Designing a small binder for a Marinimicrobia lipocalin-like protein

The site on this lipocalin-like domain-containing protein from a Marinimicrobia bacterium is chemically mixed. Its strands carry aromatic and aliphatic side chains, while the neighbouring loops are rich in serine, aspartate and asparagine. A binder has to cover the greasy surface without leaving buried polar groups unpaired. All structures and outcomes here were computed, and none was measured.

Target sequence: MKLFTILFTLMMMSCTISNESVINGAWQYVSGNYKSDDSTTNITSDDVKSIKIYSNNHYSLITQFVSSDNFFAHSGLFNLDGESYTESFKIHKNTEKIGKSETFRYELNNNQLIISNDYMREVWEKIEE

Starting binder, 74 residues: MSLSVDEAIAPLKENIDDIKELTKDGVTVESAKTNDKYTRFSVYYKGHPFAELVKYPDGEVKLARSFEDVIGGN

Predicted complex (target, then binder):
Amino acid sequence: MKLFTILFTLMMMSCTISNESVINGAWQYVSGNYKSDDSTTNITSDDVKSIKIYSNNHYSLITQFVSSDNFFAHSGLFNLDGESYTESFKIHKNTEKIGKSETFRYELNNNQLIISNDYMREVWEKIEE
Amino acid sequence: MSLSVDEAIAPLKENIDDIKELTKDGVTVESAKTNDKYTRFSVYYKGHPFAELVKYPDGEVKLARSFEDVIGGN
Repeated sequence: MKLFTILFTLMMMSCTISNESVINGAWQYVSGNYKSDDSTTNITSDDVKSIKIYSNNHYSLITQFVSSDNFFAHSGLFNLDGESYTESFKIHKNTEKIGKSETFRYELNNNQLIISNDYMREVWEKIEE
Repeated sequence: MSLSVDEAIAPLKENIDDIKELTKDGVTVESAKTNDKYTRFSVYYKGHPFAELVKYPDGEVKLARSFEDVIGGN
């Protein structure tokens, strides 16, 4: 039995896939469902273009609505813990958000990120290359 | 100059009940009556979801939601 073979296997298992590693890169907005007390609105990439970039513990987002020259941006820290996805705002269009956090449920695989709570569900798709 | 949410909804706050279909500057409104406390309106700009307004019985109209503020992890 070769000790180096066992050691390399354990190192690969310990250094392998985390959700923080899978989420790294650029993602584009595909769709969102947004609920209020008496309304549900579906928004798609035909209505808005948005890119969210993750690197290490940081994220950055820029969004532009197709119908206007307005854009929206925020960035800060993110954390994945179990089913929870948290954004901690360091830069935000809405300055009252700076220093605050928002936590969502998430589902993640190599090509799709879904972020949700009781009032919204967003689908993001990995941008390759 | 682009049309901001505040600029788009300002004229609606005065006249929302008198406008069943508003196409001024590409803004359209759909109403949804929900209860005896207020009426909620869905606002579209050039056919895209844009904002929601709420009118109270005293006639006051407020911005309830801007979709700029909710997309991307709000």

Each round mutated the reference, the best binder up to that point. Residues belong to the binder unless marked as the target's.

Round 1 combined Y38H/F67N/V70L/I71T. Y38 grazed target D37 and D38, while F67, V70 and I71, in the second helix, covered a largely hydrophobic patch including target Y34, I43, V48 and F65. Predicted binding was far weaker, with no reliable pose. Putting polar asparagine and threonine against that patch was the likeliest cause.

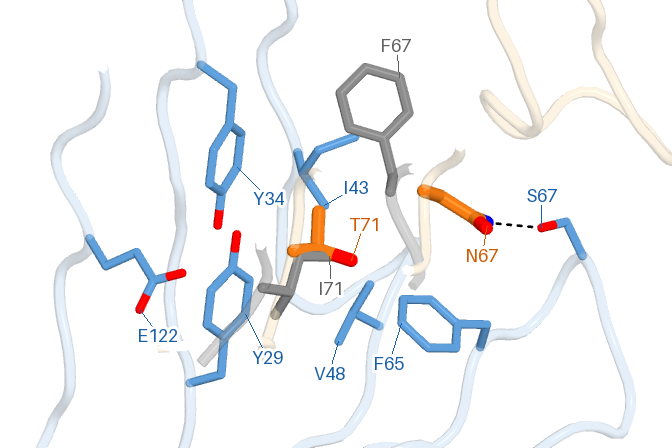
I71T and F67N near target Y34, I43, V48 and F65, with old side chains gray, new ones orange and target residues blue. Each close-up shows one of several predicted models, with close polar atoms joined by dashes; the text counts only contacts that most of the models share.

Round 2 tried S2Y/D69N. S2, in a loop, brushed target D69 and N70, and helical D69 brushed target N94. The variant ranked about level and was set aside. N69 reached target F72, but Y2 found no stable partner and R40 stopped packing against target D38.

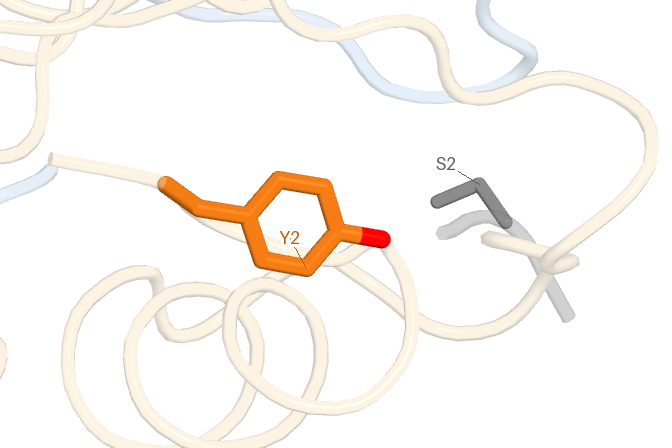
S2Y, with the old binder laid onto the new pose and no target residue close enough to draw.

In round 3, K33Y/F67M changed a first-strand lysine with no lasting contact and the phenylalanine lying on target T41, I43 and F65. The modelled interface improved, and this became the reference. Y33 rested against target D38, while M67 kept target T41 and I43. Added aromatic surface or a flexible, still nonpolar side chain could have helped.

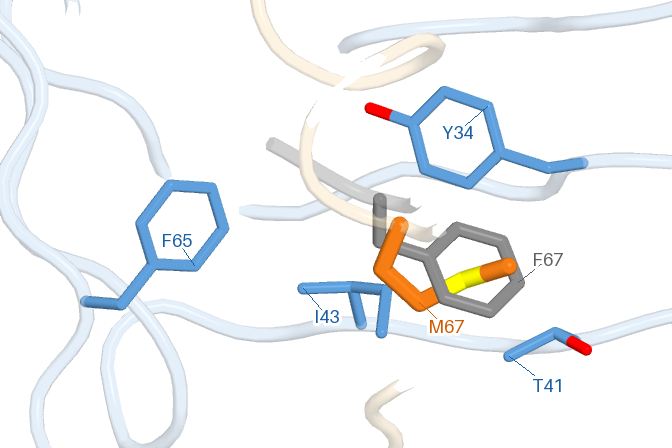
F67M among target Y34, T41, I43 and F65.

Round 4 introduced Y45H/M67E/V70A/G72Y. Y45 skimmed target S67, M67 and V70 sat on the hydrophobic patch, and the G72 backbone hydrogen-bonded to target E122. Computed binding went down steeply, leaving no trustworthy pose. Charge at 67, lost bulk at 70 and crowding at 72 were all plausible causes.

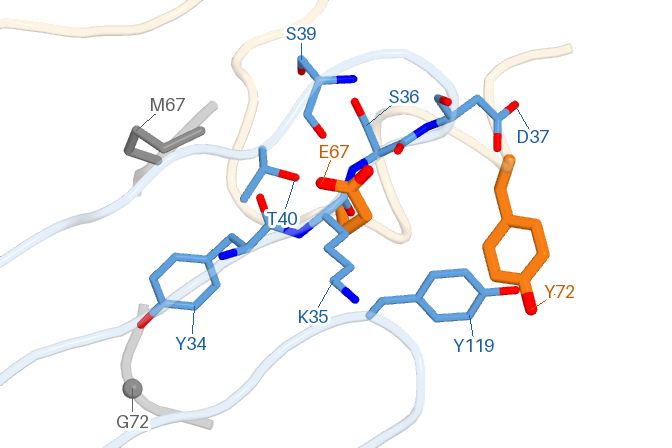
G72Y and M67E laid onto the earlier pose, near target Y34, K35, S36 and Y119.

Round 5, R40E/E68D, altered the second-strand arginine salt-bridged to target D38 and the helical glutamate lying against target F65. The pair was predicted to be very harmful, and no convincing complex formed. E40 may have repelled target D38, and the shorter D68 may have fallen short of target F65.

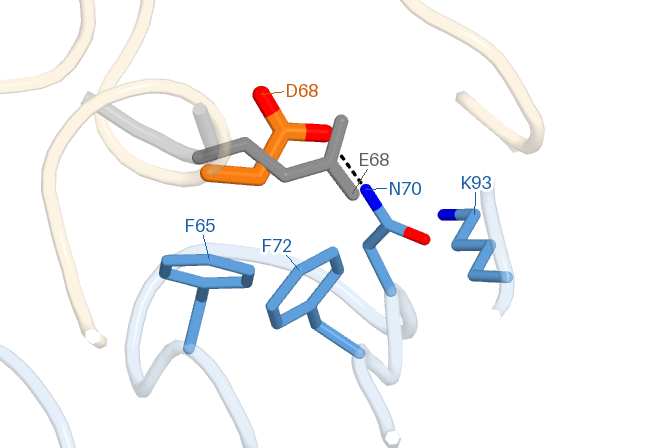
E68D beside target F65, N70, F72 and K93.

Round 6 tested D18G/F50L. Loop residue D18 had formed a salt bridge with target K93 since round 3, while F50, in the third strand, had no regular partner. The variant ranked better and took over as the reference. The pose shifted: G18 made a backbone-to-backbone hydrogen bond with target D69, L50 met target S67, M67 reached target F65 and E68 reached target F72. Glycine's flexibility perhaps let the two loops fit together.

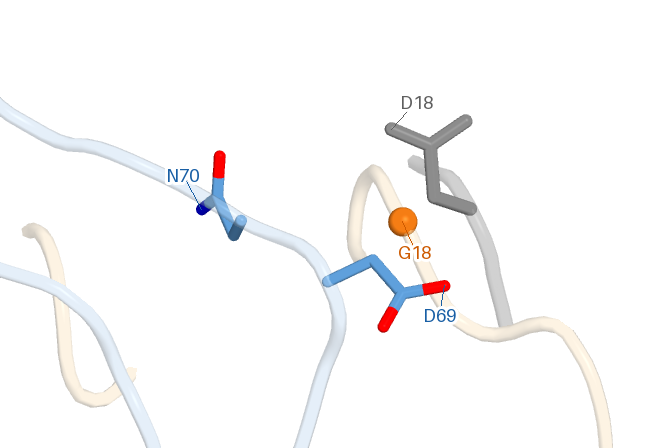
D18G near target D69 and N70, with the old binder laid onto the new pose.

Round 7 made the conservative changes M67L/I71V, where M67 touched target F65 and I71 touched target Y34 and V48. Predicted binding was weaker. Both new residues contacted more of the patch, but the pose moved and the G18 backbone bond disappeared. Wider hydrophobic contact apparently did not make up for contacts lost elsewhere.

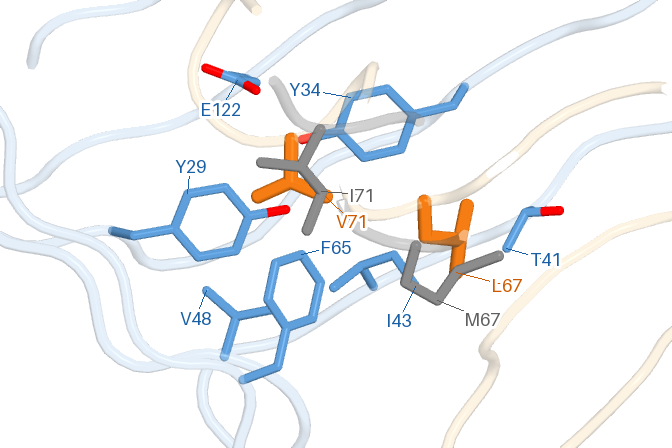
I71V and M67L among target Y29, Y34, I43, V48 and F65.

Round 8 brought A32Q/Y33H/E52F/R65H, all in strands. A32 had no consistent contact, Y33 leaned on target D38, E52 hydrogen-bonded to target S39 and T41, and R65 lay loosely by target K35, S36 and S39. The modelled interface deteriorated badly, and the pose became uncertain. Phenylalanine cannot accept those hydrogen bonds as glutamate did, making E52F a leading suspect.

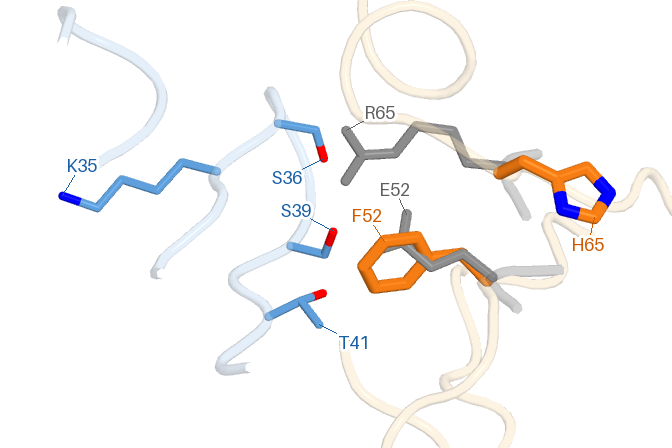
R65H and E52F laid onto the earlier pose, near target K35, S36, S39 and T41.

Round 9 enlarged two side chains with A32V/V70I. A32 made no steady contact, and V70 rested on target Y34. Computed binding went up, so both mutations were kept. I70 now spanned target Y34 and T41, M67 regained target I43, and V32 just reached target D38 and S39. The extra methyl group at 70 probably filled out the patch, though it was not tested alone.

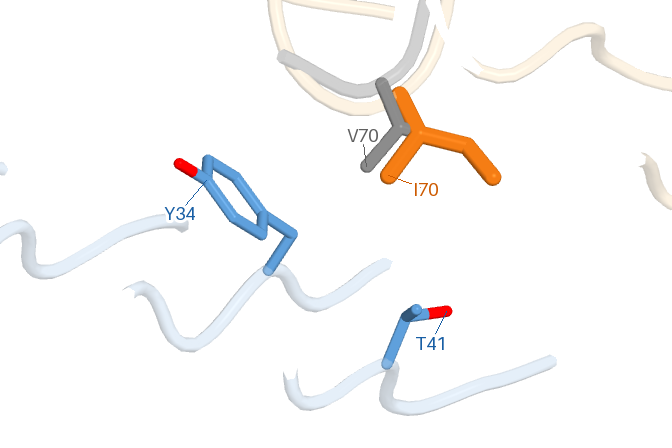
V70I beside target Y34 and T41.

Round 10 applied L50D/E52L/R65L/E68D. L50 lay against target S67, and E52 and R65 both hydrogen-bonded to target S39. E68 lay along target F65 and F72, hydrogen-bonded to target N70 and formed a salt bridge with target K93. The variant ranked far worse and could not be placed reliably. The leucines could not replace the hydrogen bonds, and aspartate may again have been too short at 68.

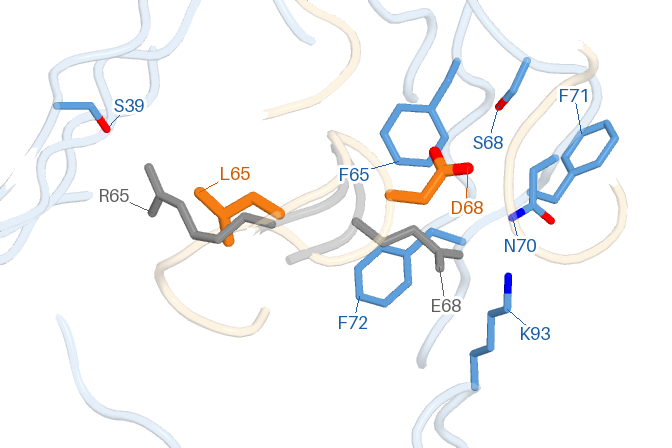
E68D and R65L laid onto the earlier pose, near target S39, F65, F72 and K93.

Round 11 was K13L/D17P/T34E/L50F. K13 and T34 had no stable partners, D17 grazed target S68 and N70, and L50 touched target S67. The set was predicted to be harmless but was not adopted. The P17 backbone bonded to target N70 while that of P49 lost target S67, possibly an even trade. F50 kept leucine's contact.

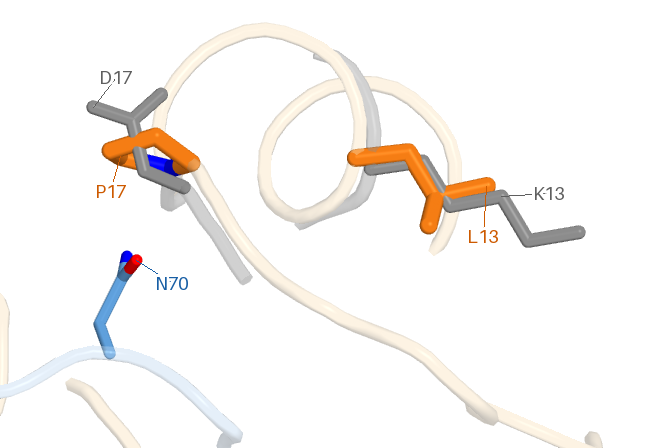
D17P and K13L, with target N70.

Round 12 combined L12V/D17P/R40L/K55V. L12 and K55 had no lasting contacts, D17 lay at the edge of the target's S68 loop, and R40 held its salt bridge to target D38. Predicted binding was stronger, giving a new reference. L40 still packed against target D38, so the salt bridge was dispensable here. The P17 backbone bonded to target S68, and K20 bonded to the backbones of target V66 and S67, although P49 and L50 let go of that serine. Closer loop pairing may explain the gain, but D17P had brought none in round 11's combination.

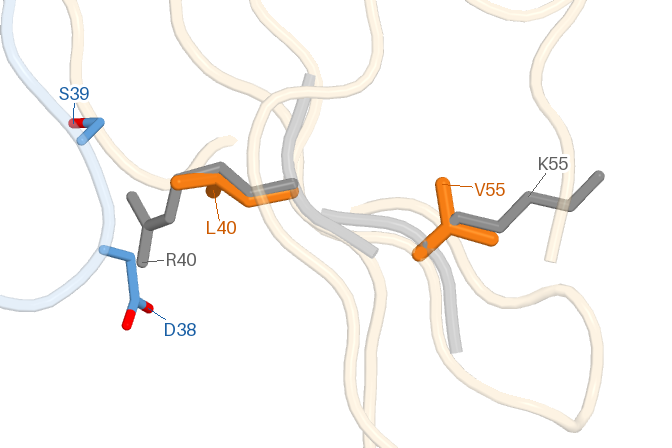
R40L and K55V, with target D38 and S39.

In round 13, V5I/V54R replaced valines in the first helix and third strand, neither in steady contact. Computed binding held level, and the reference stood. R54 formed a salt bridge with target D38, perhaps too exposed to water to add much.

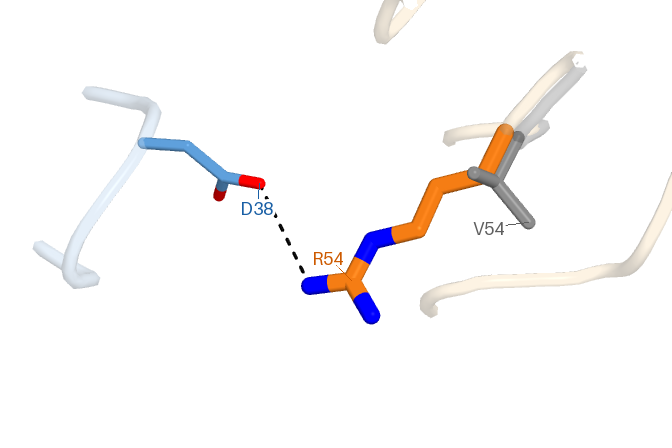
V54R beside target D38.

Round 14, E30K/S31A, changed first-strand residues with no regular target partners. The ranking barely moved, and neither mutation was retained. The new residues also stayed clear, which probably explains why a charge reversal mattered so little.

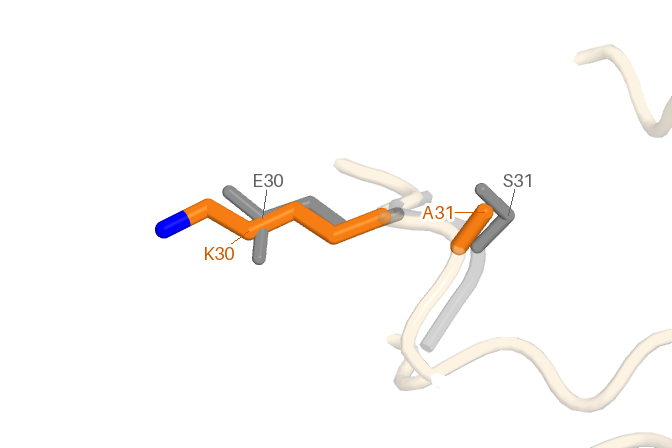
E30K and S31A, with no target residue close enough to draw.

Round 15 placed glutamates at two loop positions lacking stable contacts, through T23E/K37E. The pair was predicted to be harmless and was left behind. Neither glutamate engaged the target, and P17 lost its bond to target S68, suggesting that this bond was not essential.

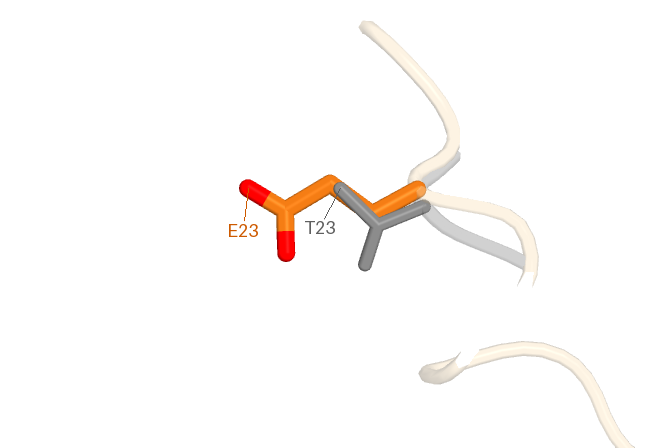
T23E, with no target residue close enough to draw.

Round 16 tried G18L/I19V/M67E/I71V. G18 bonded to the backbone of target D69, I19 brushed target S67 and S68, and M67 and I71 covered target I43, F65, Y34 and V48. The modelled interface deteriorated sharply, with no dependable pose. As in round 4, a carboxylate on the patch was suspect, though losing glycine or trimming I71 could have contributed.

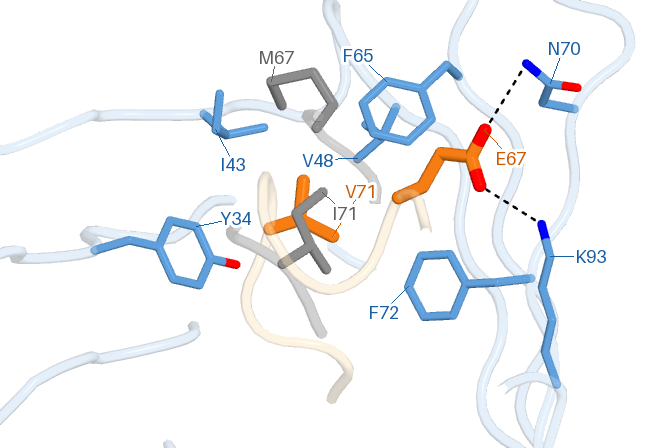
I71V and M67E near target Y34, I43, V48 and F65.

Round 17 paired I9V/V54R, at first-helix and third-strand positions without steady contacts. Predicted binding was essentially unchanged, and the reference stayed. R54 again bridged to target D38 with no evident benefit.

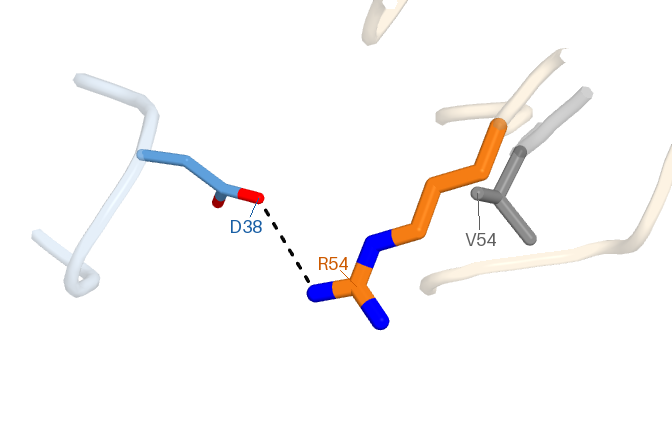
V54R and target D38.

Round 18 used S4P/T34E, on loop and strand residues that had no consistent partners. The variant ranked alongside the reference without replacing it. Both positions remained off the interface, although I71 picked up target F65.

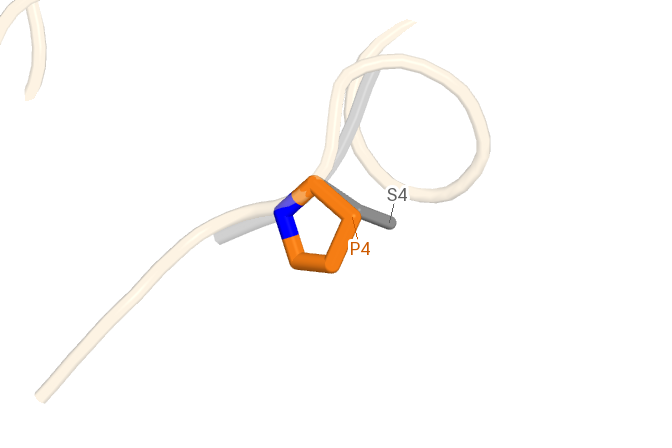
S4P, with no target residue close enough to draw.

Round 19 tested L40F/G73E. L40 packed against target D38, and G73, just past the second helix, grazed target K97. Computed binding went far down. Both new residues kept those partners, while N74 reached target Y34 and M120 and I70 lost target T41. These modest changes do not explain so large a drop.

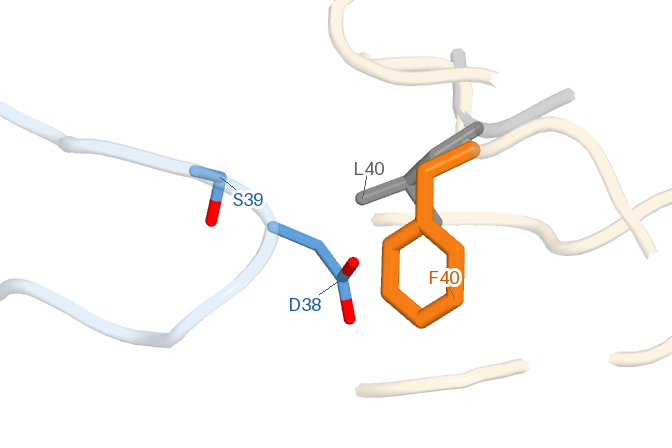
L40F beside target D38 and S39.

The best design came from round 12 and carried L12V/D17P/D18G/A32V/K33Y/R40L/F50L/K55V/F67M/V70I. It ranked far better than the start, with a confidently predicted interface.

Final binder: MSLSVDEAIAPVKENIPGIKELTKDGVTVESVYTNDKYTLFSVYYKGHPLAELVVYPDGEVKLARSMEDIIGGN

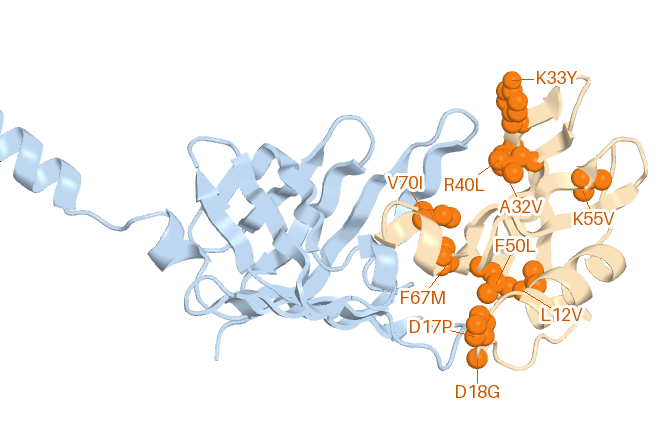
The final complex, with the target pale blue, the binder pale orange and side chains that differ from the start as orange spheres.

The predictions favor nonpolar side chains on the second helix: methionine at 67 against target I43 and F65, and isoleucines at 70 and 71 over target Y34, T41 and V48. Beside them, they favor a glutamate at 68, long enough to lie along target F65 and F72 and reach target K93. Polar E52 and R65 serve target S39, H48 bonds to target D47, and P49 rests on target I43. P17, G18 and K20 pair with the target's V66 to D69 loop, largely through backbone bonds. Around target D38, packing by Y33, Y38 and L40 appeared sufficient without a salt bridge.

The predictions disfavor polar or charged residues at 67, smaller residues at 68 and 71, hydrophobic replacements for E52, and the L40F/G73E pair. Each of these was tested alongside other changes, so individual blame remains an inference. Rounds confined to positions away from the interface made little predicted difference.